# An antibody Fv against a RelE/StbE toxin

The surface covered by this antibody Fv was largely helical and rich in charge, with lysines and arginines under the light chain (VL) and glutamates and a small nonpolar patch under the heavy chain (VH). It belonged to a bacterial mRNA interferase toxin of the RelE/StbE family, part of a type II toxin-antitoxin system.

Target sequence: MNYKLEFRNGIKKDFISVGKQEAIKIKKYLDKFALAFCNEYEKELLKSKKIKPLKGKFKGLYRIRLRTFRVIYEKKEDYLIILVLRIGHRKSVYR

Starting Fv: VH: QVQLTESGPGLVAPSQSLSITCTVSGFSLKDSNLHWVRQPPGKGLEWLVVIYTSGKEVYNSALKSRLSISKDNSKSQVFLKMNSLQTDDTAMYYCARFLDDRYWGQGTTLTVSS VL: DIELTQSPATLSVTPGDSVSLSCRASQSVDDDLHWYQQKSHESPRLLIKYPSQLASGIPSRFSGSGSGTDFTLSINSVETEDFGMYFCQQDYDFEITFGGGTKLEIK

Computed backbone of the complex, before any changes:
Amino acid sequence: MNYKLEFRNGIKKDFISVGKQEAIKIKKYLDKFALAFCNEYEKELLKSKKIKPLKGKFKGLYRIRLRTFRVIYEKKEDYLIILVLRIGHRKSVYR
Amino acid sequence: QVQLTESGPGLVAPSQSLSITCTVSGFSLKDSNLHWVRQPPGKGLEWLVVIYTSGKEVYNSALKSRLSISKDNSKSQVFLKMNSLQTDDTAMYYCARFLDDRYWGQGTTLTVSS
Amino acid sequence: DIELTQSPATLSVTPGDSVSLSCRASQSVDDDLHWYQQKSHESPRLLIKYPSQLASGIPSRFSGSGSGTDFTLSINSVETEDFGMYFCQQDYDFEITFGGGTKLEIK
Repeated sequence: MNYKLEFRNGIKKDFISVGKQEAIKIKKYLDKFALAFCNEYEKELLKSKKIKPLKGKFKGLYRIRLRTFRVIYEKKEDYLIILVLRIGHRKSVYR
Repeated sequence: QVQLTESGPGLVAPSQSLSITCTVSGFSLKDSNLHWVRQPPGKGLEWLVVIYTSGKEVYNSALKSRLSISKDNSKSQVFLKMNSLQTDDTAMYYCARFLDDRYWGQGTTLTVSS
Repeated sequence: DIELTQSPATLSVTPGDSVSLSCRASQSVDDDLHWYQQKSHESPRLLIKYPSQLASGIPSRFSGSGSGTDFTLSINSVETEDFGMYFCQQDYDFEITFGGGTKLEIK
């Protein structure tokens, strides 16, 4: 049960927009997030609201809360992939 | 009824290797990450390592060169090995599950002395 | 490596006093900070998970607050069973670190 971390094409623009220092920290976090990911840990993250399922046009996706940043991802359970779709500040990541 | 139980040699000479075992019950190692933490006498807690459900490992960077961790899911056991022991490796060694209820074992004491 | 600094190192009080224990992180850990109590010859006991969520079975005289880098554990009206060591812990980046501890002792 080893999830791989993958990124949407075009994610580089999101990394640029958060700034170099923050991008490095976010990438390190995401690598470890995928490495640690399992059903039990997902339940803990949901209870603590570190992650939550999104609604509306983002239905089926999740977001991770990282200080003022948000990461939107898709859990591809059948493939064991965490696909990162967006990275950005809270106010802009949902556009 | 989650339970974690550590077992180890108790006393080891300097420069030797430590091998300690954590036996778990009430959950499956296939579904939980497991940690090792130590506490020298009268001192604070120092995290050592995690083994993930995938079998991947992340070590405390200061100790990485001396540590290895492995597990046997079928025996419900996690194994910690530490090489090149010195007297300042004397500590209580705990295994722990750092999710929801954050369960700790009772610990096993290691004394490194000639 | 995220360093957690606890203060004071020792806090001497009389039962009935109210106290606050400090934990400061060397960088933001968001809300990924937890508090443990440890009595002599025992394993750590979870008091508060995340800054303010009381663990199961913990008396309401314990409370926590903070976010980012500055966190506080408060004990309202200390009881005799509260004396012991208190540690903060972070797991923000999945490498766990602990604070050095605060000893709560009877005056």

The structures, and every verdict on whether binding rose, fell or held, came from computation rather than measurement. Numbering runs sequentially along each chain instead of following an antibody scheme. Fv residues are marked VH or VL, and unmarked residues belong to the target. Each design was built from, and compared with, the best one so far, called the working design.

## Around Glu40 and Glu44

The first design combined VH R97K with VL Y50S, and predicted binding was about unchanged. VL Tyr50 had hydrogen-bonded to Glu44 and rested against Ser48, whereas serine only grazed Ser48. New salt bridges, from VH Lys97 to Glu40 and VL Lys49 to Glu44, may have offset the loss. The starting Fv remained the working design.

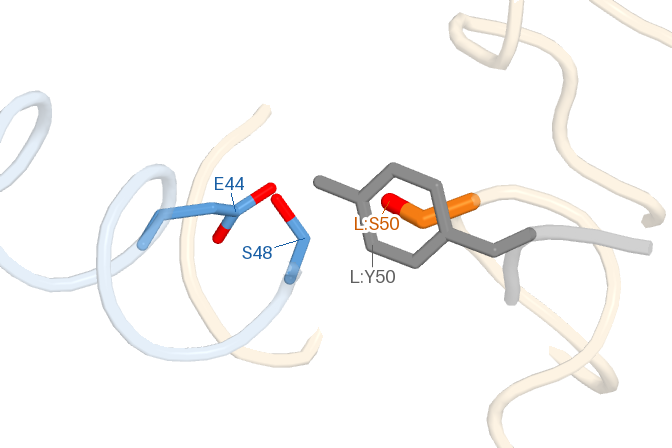
VL Y50S beside Glu44 and Ser48, with the old side chain gray, the new one orange and target residues blue. Only one of the repeated predictions is pictured each time, with dashes for its possible hydrogen bonds; the text counts only contacts that most of the models share.

With VH D100Y, VL D31Y and VL D93R, predicted binding was weaker. In CDR-H3, VH Tyr100 removed an acid close to Glu44 and gained hydrogen bonds to Glu40. However, VL Tyr31 gave up the aspartate's salt bridge to Arg65, and VL Arg93 brought a positive charge near Lys28.

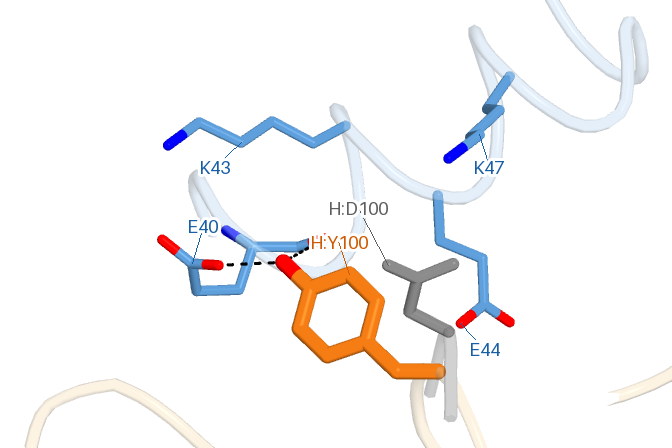
VH D100Y with Glu40, Lys43, Glu44 and Lys47.

VH D100I paired with VL D93R also came out behind in the prediction. The isoleucine touched Glu40 and kept the backbone hydrogen bond to Glu44, though VH Leu99 lost contact with Glu44. VL Arg93 again sat near Lys28, making repulsion a plausible cause in both designs, although it was never tested alone.

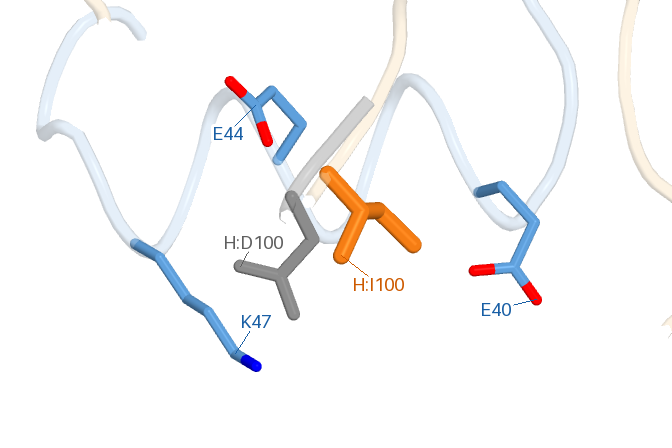
VH D100I with Glu40, Glu44 and Lys47.

VH S32T, VH L99G and VL D31H together left the prediction roughly level and were not kept. Glycine surrendered the leucine's packing against Glu40, Tyr41 and Glu44, and histidine lost the Arg65 salt bridge. Possibly in compensation, VH Thr32 hydrogen-bonded to Glu40, and VH Asp100 traded its closeness to Glu44 for contact with Lys47.

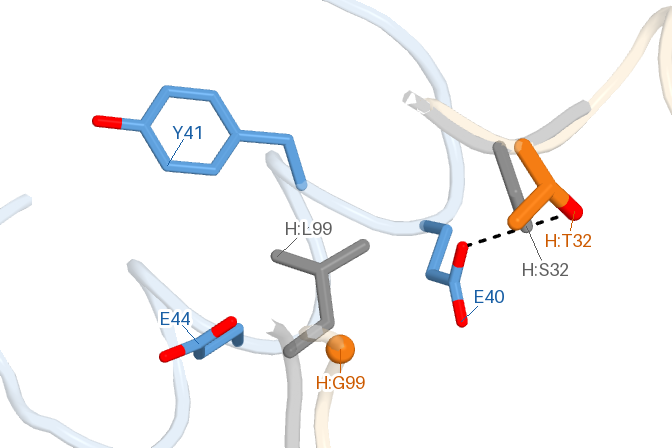
VH L99G and VH S32T near Glu40, Tyr41 and Glu44.

## The contacts at Asn2, Lys32 and Ser48

Predicted binding was stronger with VH S54N and VL F94T, and this became the working design. Both new residues kept their predecessors' partners, VH Asn54 lying against Asn2 and VL Thr94 against Lys32, so the local contacts did not explain the gain. Elsewhere, salt bridges appeared from VL Asp31 to Lys50 and from VL Lys49 to Glu44.

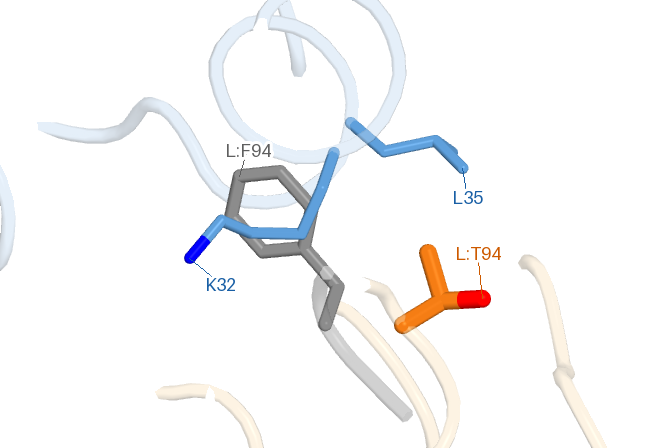
VL F94T beside Lys32 and Leu35, with the old binder overlaid on the new pose.

A design carrying VH F98G, VH L99I and VL Q53L fell behind in the prediction. VH Ile99 reached only Glu40, and VL Leu53 touched Lys47 and Ser48 but could not make the glutamine's hydrogen bond to the Ser48 backbone. VH residue 98 had no lasting target contact before or after, yet hydrogen bonds from VL Tyr50 to Glu44 and VL Tyr92 to Lys25 disappeared.

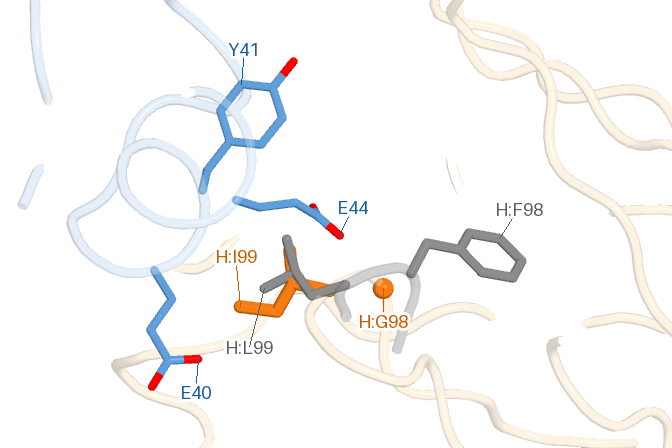
VH L99I and VH F98G near Glu40, Tyr41 and Glu44.

VH F98G and VL Q53L on their own still gave weaker predicted binding, so VH L99I was not needed for a decline. VL Leu53 again lacked the Ser48 hydrogen bond, and VL Tyr92 lost its bonds to Lys25 and Lys32. Glycine may have loosened CDR-H3 by removing an internal support.

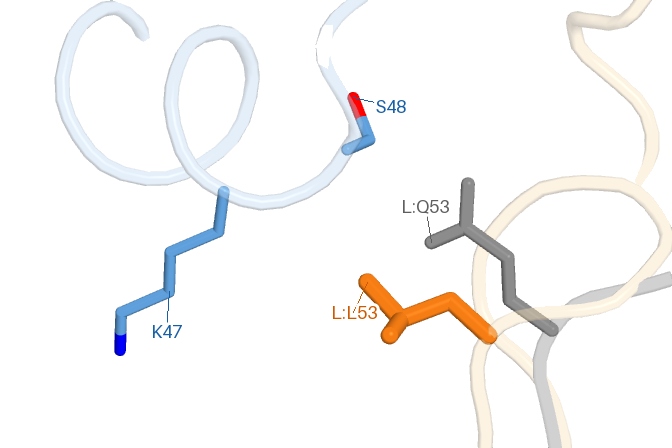
VL Q53L beside Lys47 and Ser48.

## CDR-L1 and the basic patch at Lys50

VH Y52W with VL D32Y weakened predicted binding. VL Tyr32 exchanged the aspartate's salt bridge to Lys50 for hydrogen bonds to Arg65 and the backbone of Ser48 and Lys50. The pose shifted, and VH Trp52 lay against Cys38, Glu40, Tyr41 and Glu44 instead of Leu35 and Ala36. The larger rings may not have fitted the original arrangement.

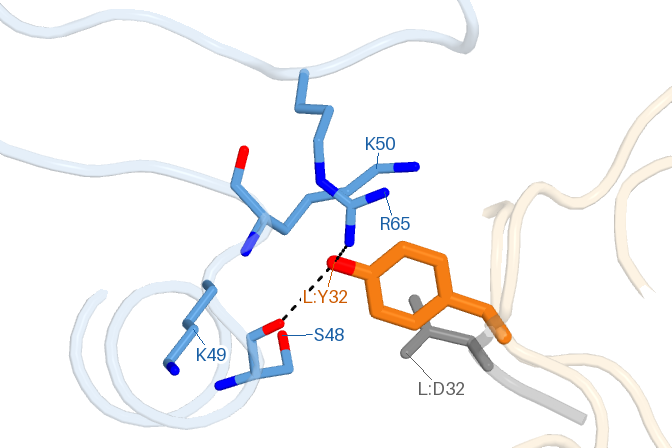
VL D32Y with Ser48, Lys49, Lys50 and Arg65, the old binder superimposed on the new pose.

Predicted binding was far weaker after VH D31M and VL D30E. VH residue 31 stayed at the fringe of the interface. VL Glu30 kept the Lys50 salt bridge but lost the hydrogen bond to the Arg67 backbone, while VL Asp31 and VL Asp32 both lost their bridges to Lys50. One extra methylene may have disturbed the whole acidic cluster.

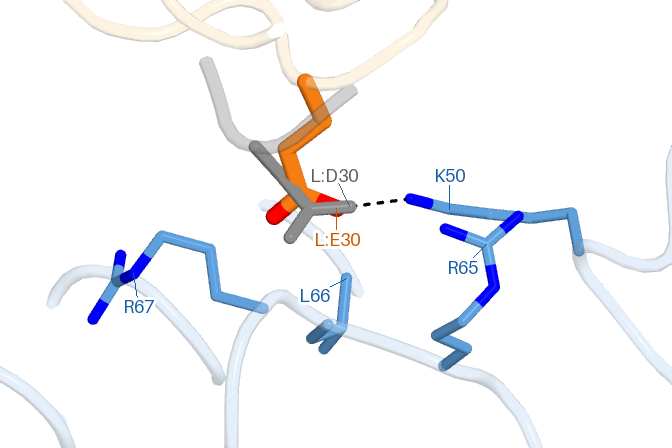
VL D30E among Lys50, Arg65, Leu66 and Arg67.

The combination of VH L99I, VL D31T and VL Q53L came out ahead in the prediction and became the working design. VL Thr31 replaced salt bridges to Lys50 and Arg65 with a hydrogen bond to Lys50, and VL Leu53 rested on Ser48. VH Ile99 touched only Glu40, which gained a hydrogen bond from VH Ser32 and a salt bridge from VH Arg97. Since VH L99I and VL Q53L had earlier lost ground alongside VH F98G, suspicion for those losses fell on the glycine.

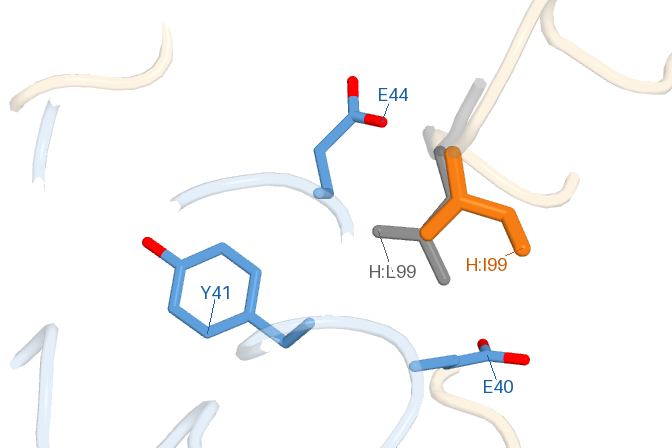
VH L99I beside Glu40, Tyr41 and Glu44.

VL D32L with VL Y92D came out far behind in the prediction. Leucine could touch Lys50 but not pair with its charge. VL Asp92 supplied a bridge to Lys50 instead, abandoning the tyrosine's contacts with Lys25 and Tyr29, and VL Asp30 lost its hold on Leu66 and Arg67. Moving the acid apparently did not replace the original arrangement.

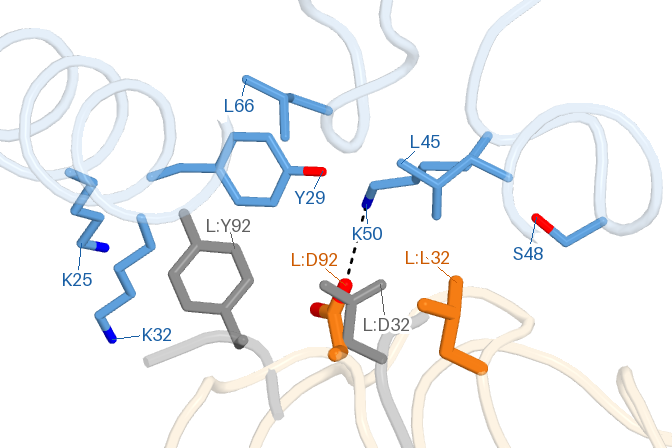
VL Y92D and VL D32L with Lys25, Tyr29, Lys32, Lys50 and Leu66.

## The rim from Met1 to Ala36

Much weaker predicted binding followed VH Y52K and VH D100W. Lysine found no stable partner where the tyrosine had covered Leu35 and Ala36. The pose shifted, with VH Trp100 leaving Glu44 for Ala36 and VH Asn33 losing its hydrogen bond to the Ala36 backbone. A flexible, charged side chain was probably a poor match for this nonpolar patch.

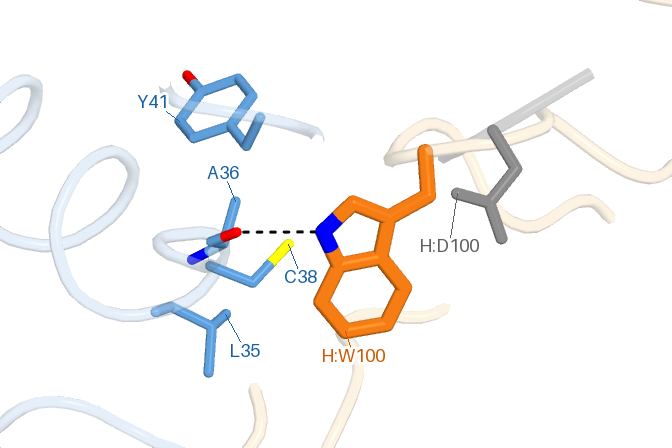
VH D100W near Leu35, Ala36, Cys38 and Tyr41, with the old binder overlaid on the new pose.

VH N33L, VH K56F and VL Y92W together lowered predicted binding. VH Phe56 touched Leu35 as the lysine had, and VL Trp92 spread across Lys25, Tyr29 and Leu66, though without the Lys25 hydrogen bond. VH Leu33 could not reproduce the asparagine's bond to the Ala36 backbone, a plausible cost.

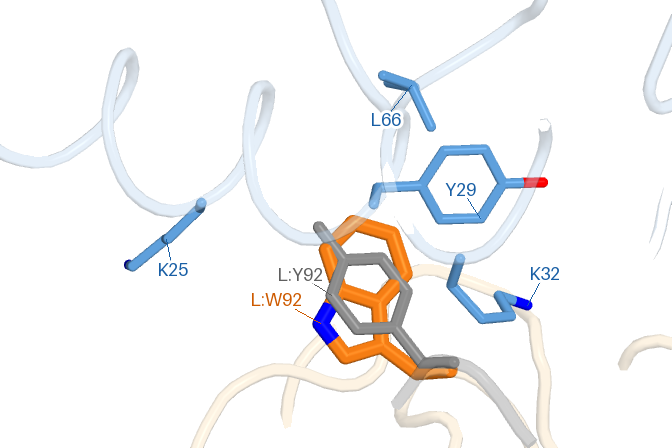
VL Y92W with Lys25, Tyr29, Lys32 and Leu66.

The prediction hardly moved with VH D31M, VH S32A and VH N54Y, and the working design stood. VH Tyr54 extended the Asn2 contact to Met1, VH Ala32 lost the hydrogen bond to Glu40, and VH Met31 remained peripheral. The methionine's tolerance here pointed to VL D30E as the likelier cause of the earlier steep drop.

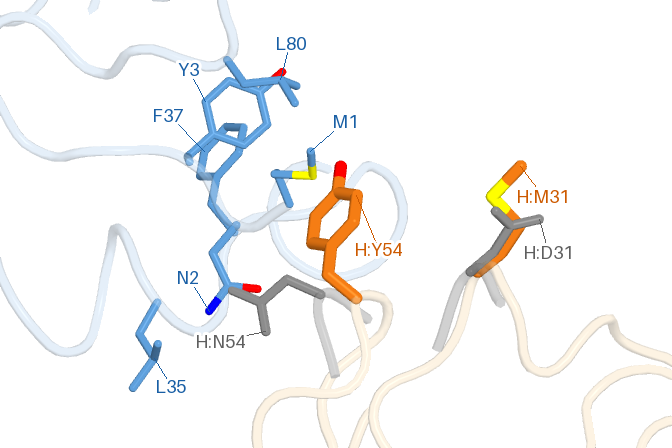
VH N54Y and VH D31M, shown with Met1, Asn2, Tyr3, Leu35 and Phe37.

## The CDR3 loops and the helices they faced

VH R102N with VL Y92E finished behind in the prediction. The short, neutral asparagine lost the arginine's salt bridge to Glu44. VL Glu92 made a backbone hydrogen bond to Lys32 but left Lys25 and Tyr29, and it formed no salt bridge despite the nearby lysines.

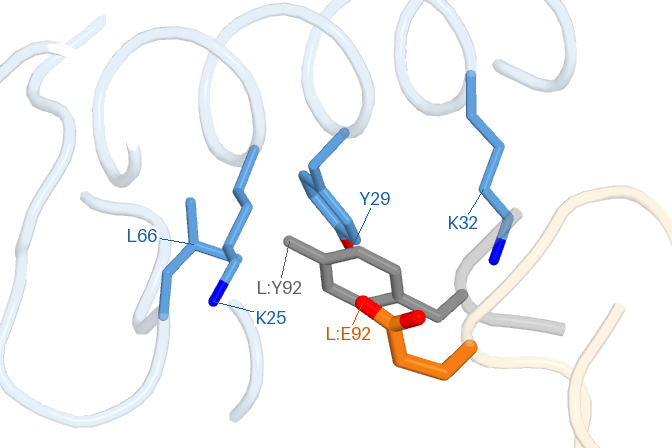
VL Y92E with Lys25, Tyr29, Lys32 and Leu66.

VL D91Y and VL Y92F strengthened predicted binding and were carried into the working design. VL Tyr91 kept the backbone hydrogen bond to Lys32 and added packing against that residue. VL Phe92 gave up the Lys25 hydrogen bond but nestled against Lys25, Lys28 and Tyr29. Lysine has a long hydrocarbon stem, which may be why aromatic rings suited this basic helix.

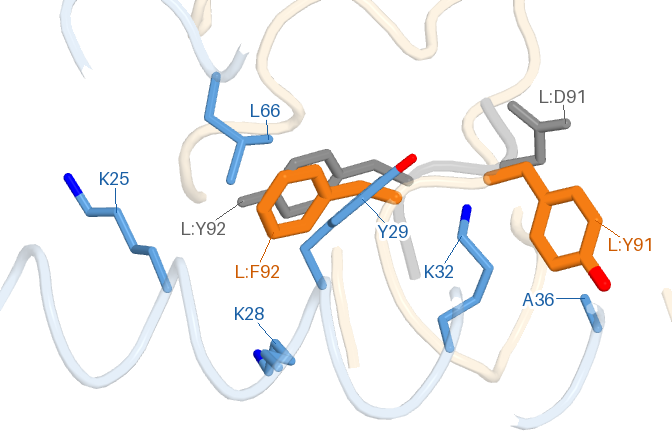
VL Y92F and VL D91Y among Lys25, Lys28, Tyr29 and Lys32.

With VH K56R and VH F98G, predicted binding fell sharply. Arginine preserved the Leu35 contact, but in CDR-H3, VH Ile99 lost Glu40 and VH Arg102 lost its bridge to Glu44. This fitted a role for VH Phe98 in shaping the loop, although the glycine was never tested alone.

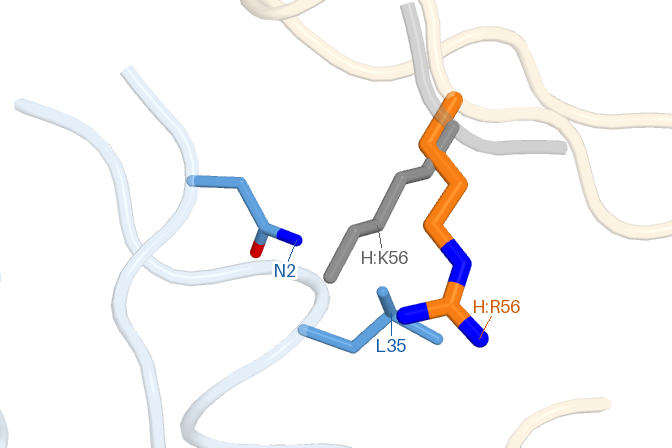
VH K56R beside Asn2 and Leu35.

VH D100P with VL I96D landed far behind in the prediction. Proline, which has no backbone NH, touched Glu40 but lost the hydrogen bond to Glu44. VL Asp96 formed a salt bridge to Lys32 where the isoleucine had made no regular contact. However, the pose shifted, and VH Ser32, VH Asn33 and VH Tyr52 lost contacts with Glu40 or Ala36.

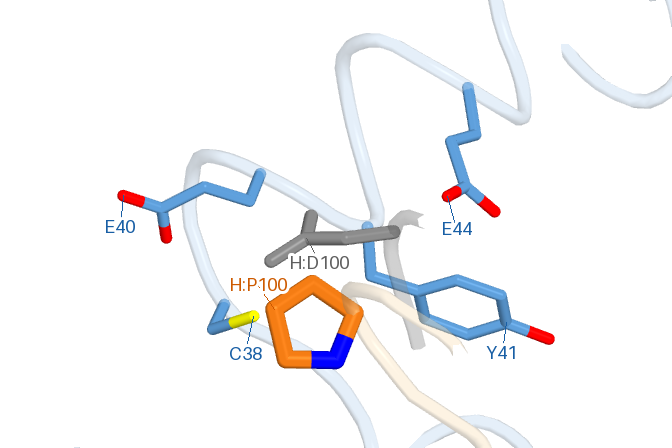
VH D100P near Cys38, Glu40, Tyr41 and Glu44, with the old binder overlaid on the new pose.

## The interface as a whole

The best design carried VH S54N and L99I together with VL D31T, Q53L, D91Y, Y92F and F94T. Its predicted binding was far stronger than that of the starting Fv, and its interface was modelled with confidence.

Final Fv: VH: QVQLTESGPGLVAPSQSLSITCTVSGFSLKDSNLHWVRQPPGKGLEWLVVIYTNGKEVYNSALKSRLSISKDNSKSQVFLKMNSLQTDDTAMYYCARFIDDRYWGQGTTLTVSS VL: DIELTQSPATLSVTPGDSVSLSCRASQSVDTDLHWYQQKSHESPRLLIKYPSLLASGIPSRFSGSGSGTDFTLSINSVETEDFGMYFCQQYFDTEITFGGGTKLEIK

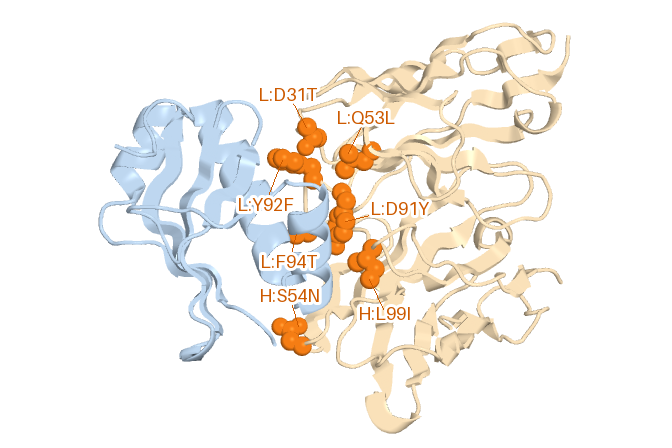
The final complex, with the target pale blue, the Fv pale orange and side chains that differ from the start as orange spheres.

Because mutations always came in groups, the preferences at single positions remained inferences. On the light chain, the predictions favored aspartates at VL 30 and 32 facing Lys50, with a neutral threonine accepted between them. They also favored tyrosine at VL 91 and phenylalanine at VL 92 against the helix from Lys25 to Lys32, and aspartate at VL 93 beside Lys28.

On the heavy chain, they favored VH Tyr52 over Leu35 and Ala36, VH Asn33 bonded to the Ala36 backbone, and positive partners for the glutamates: VH Arg97 for Glu40 and VH Arg102, helped by VL Lys49, for Glu44. VH Phe98 and VH Asp100 were best left in place, even though the first made no lasting target contact and the second sat near a like charge.

The predictions argued against glycine at VH 98, a longer acid at VL 30, an acid at VL 92, a positive charge at VL 93, and substitutions that moved the Fv out of its pose, whatever new contacts they brought.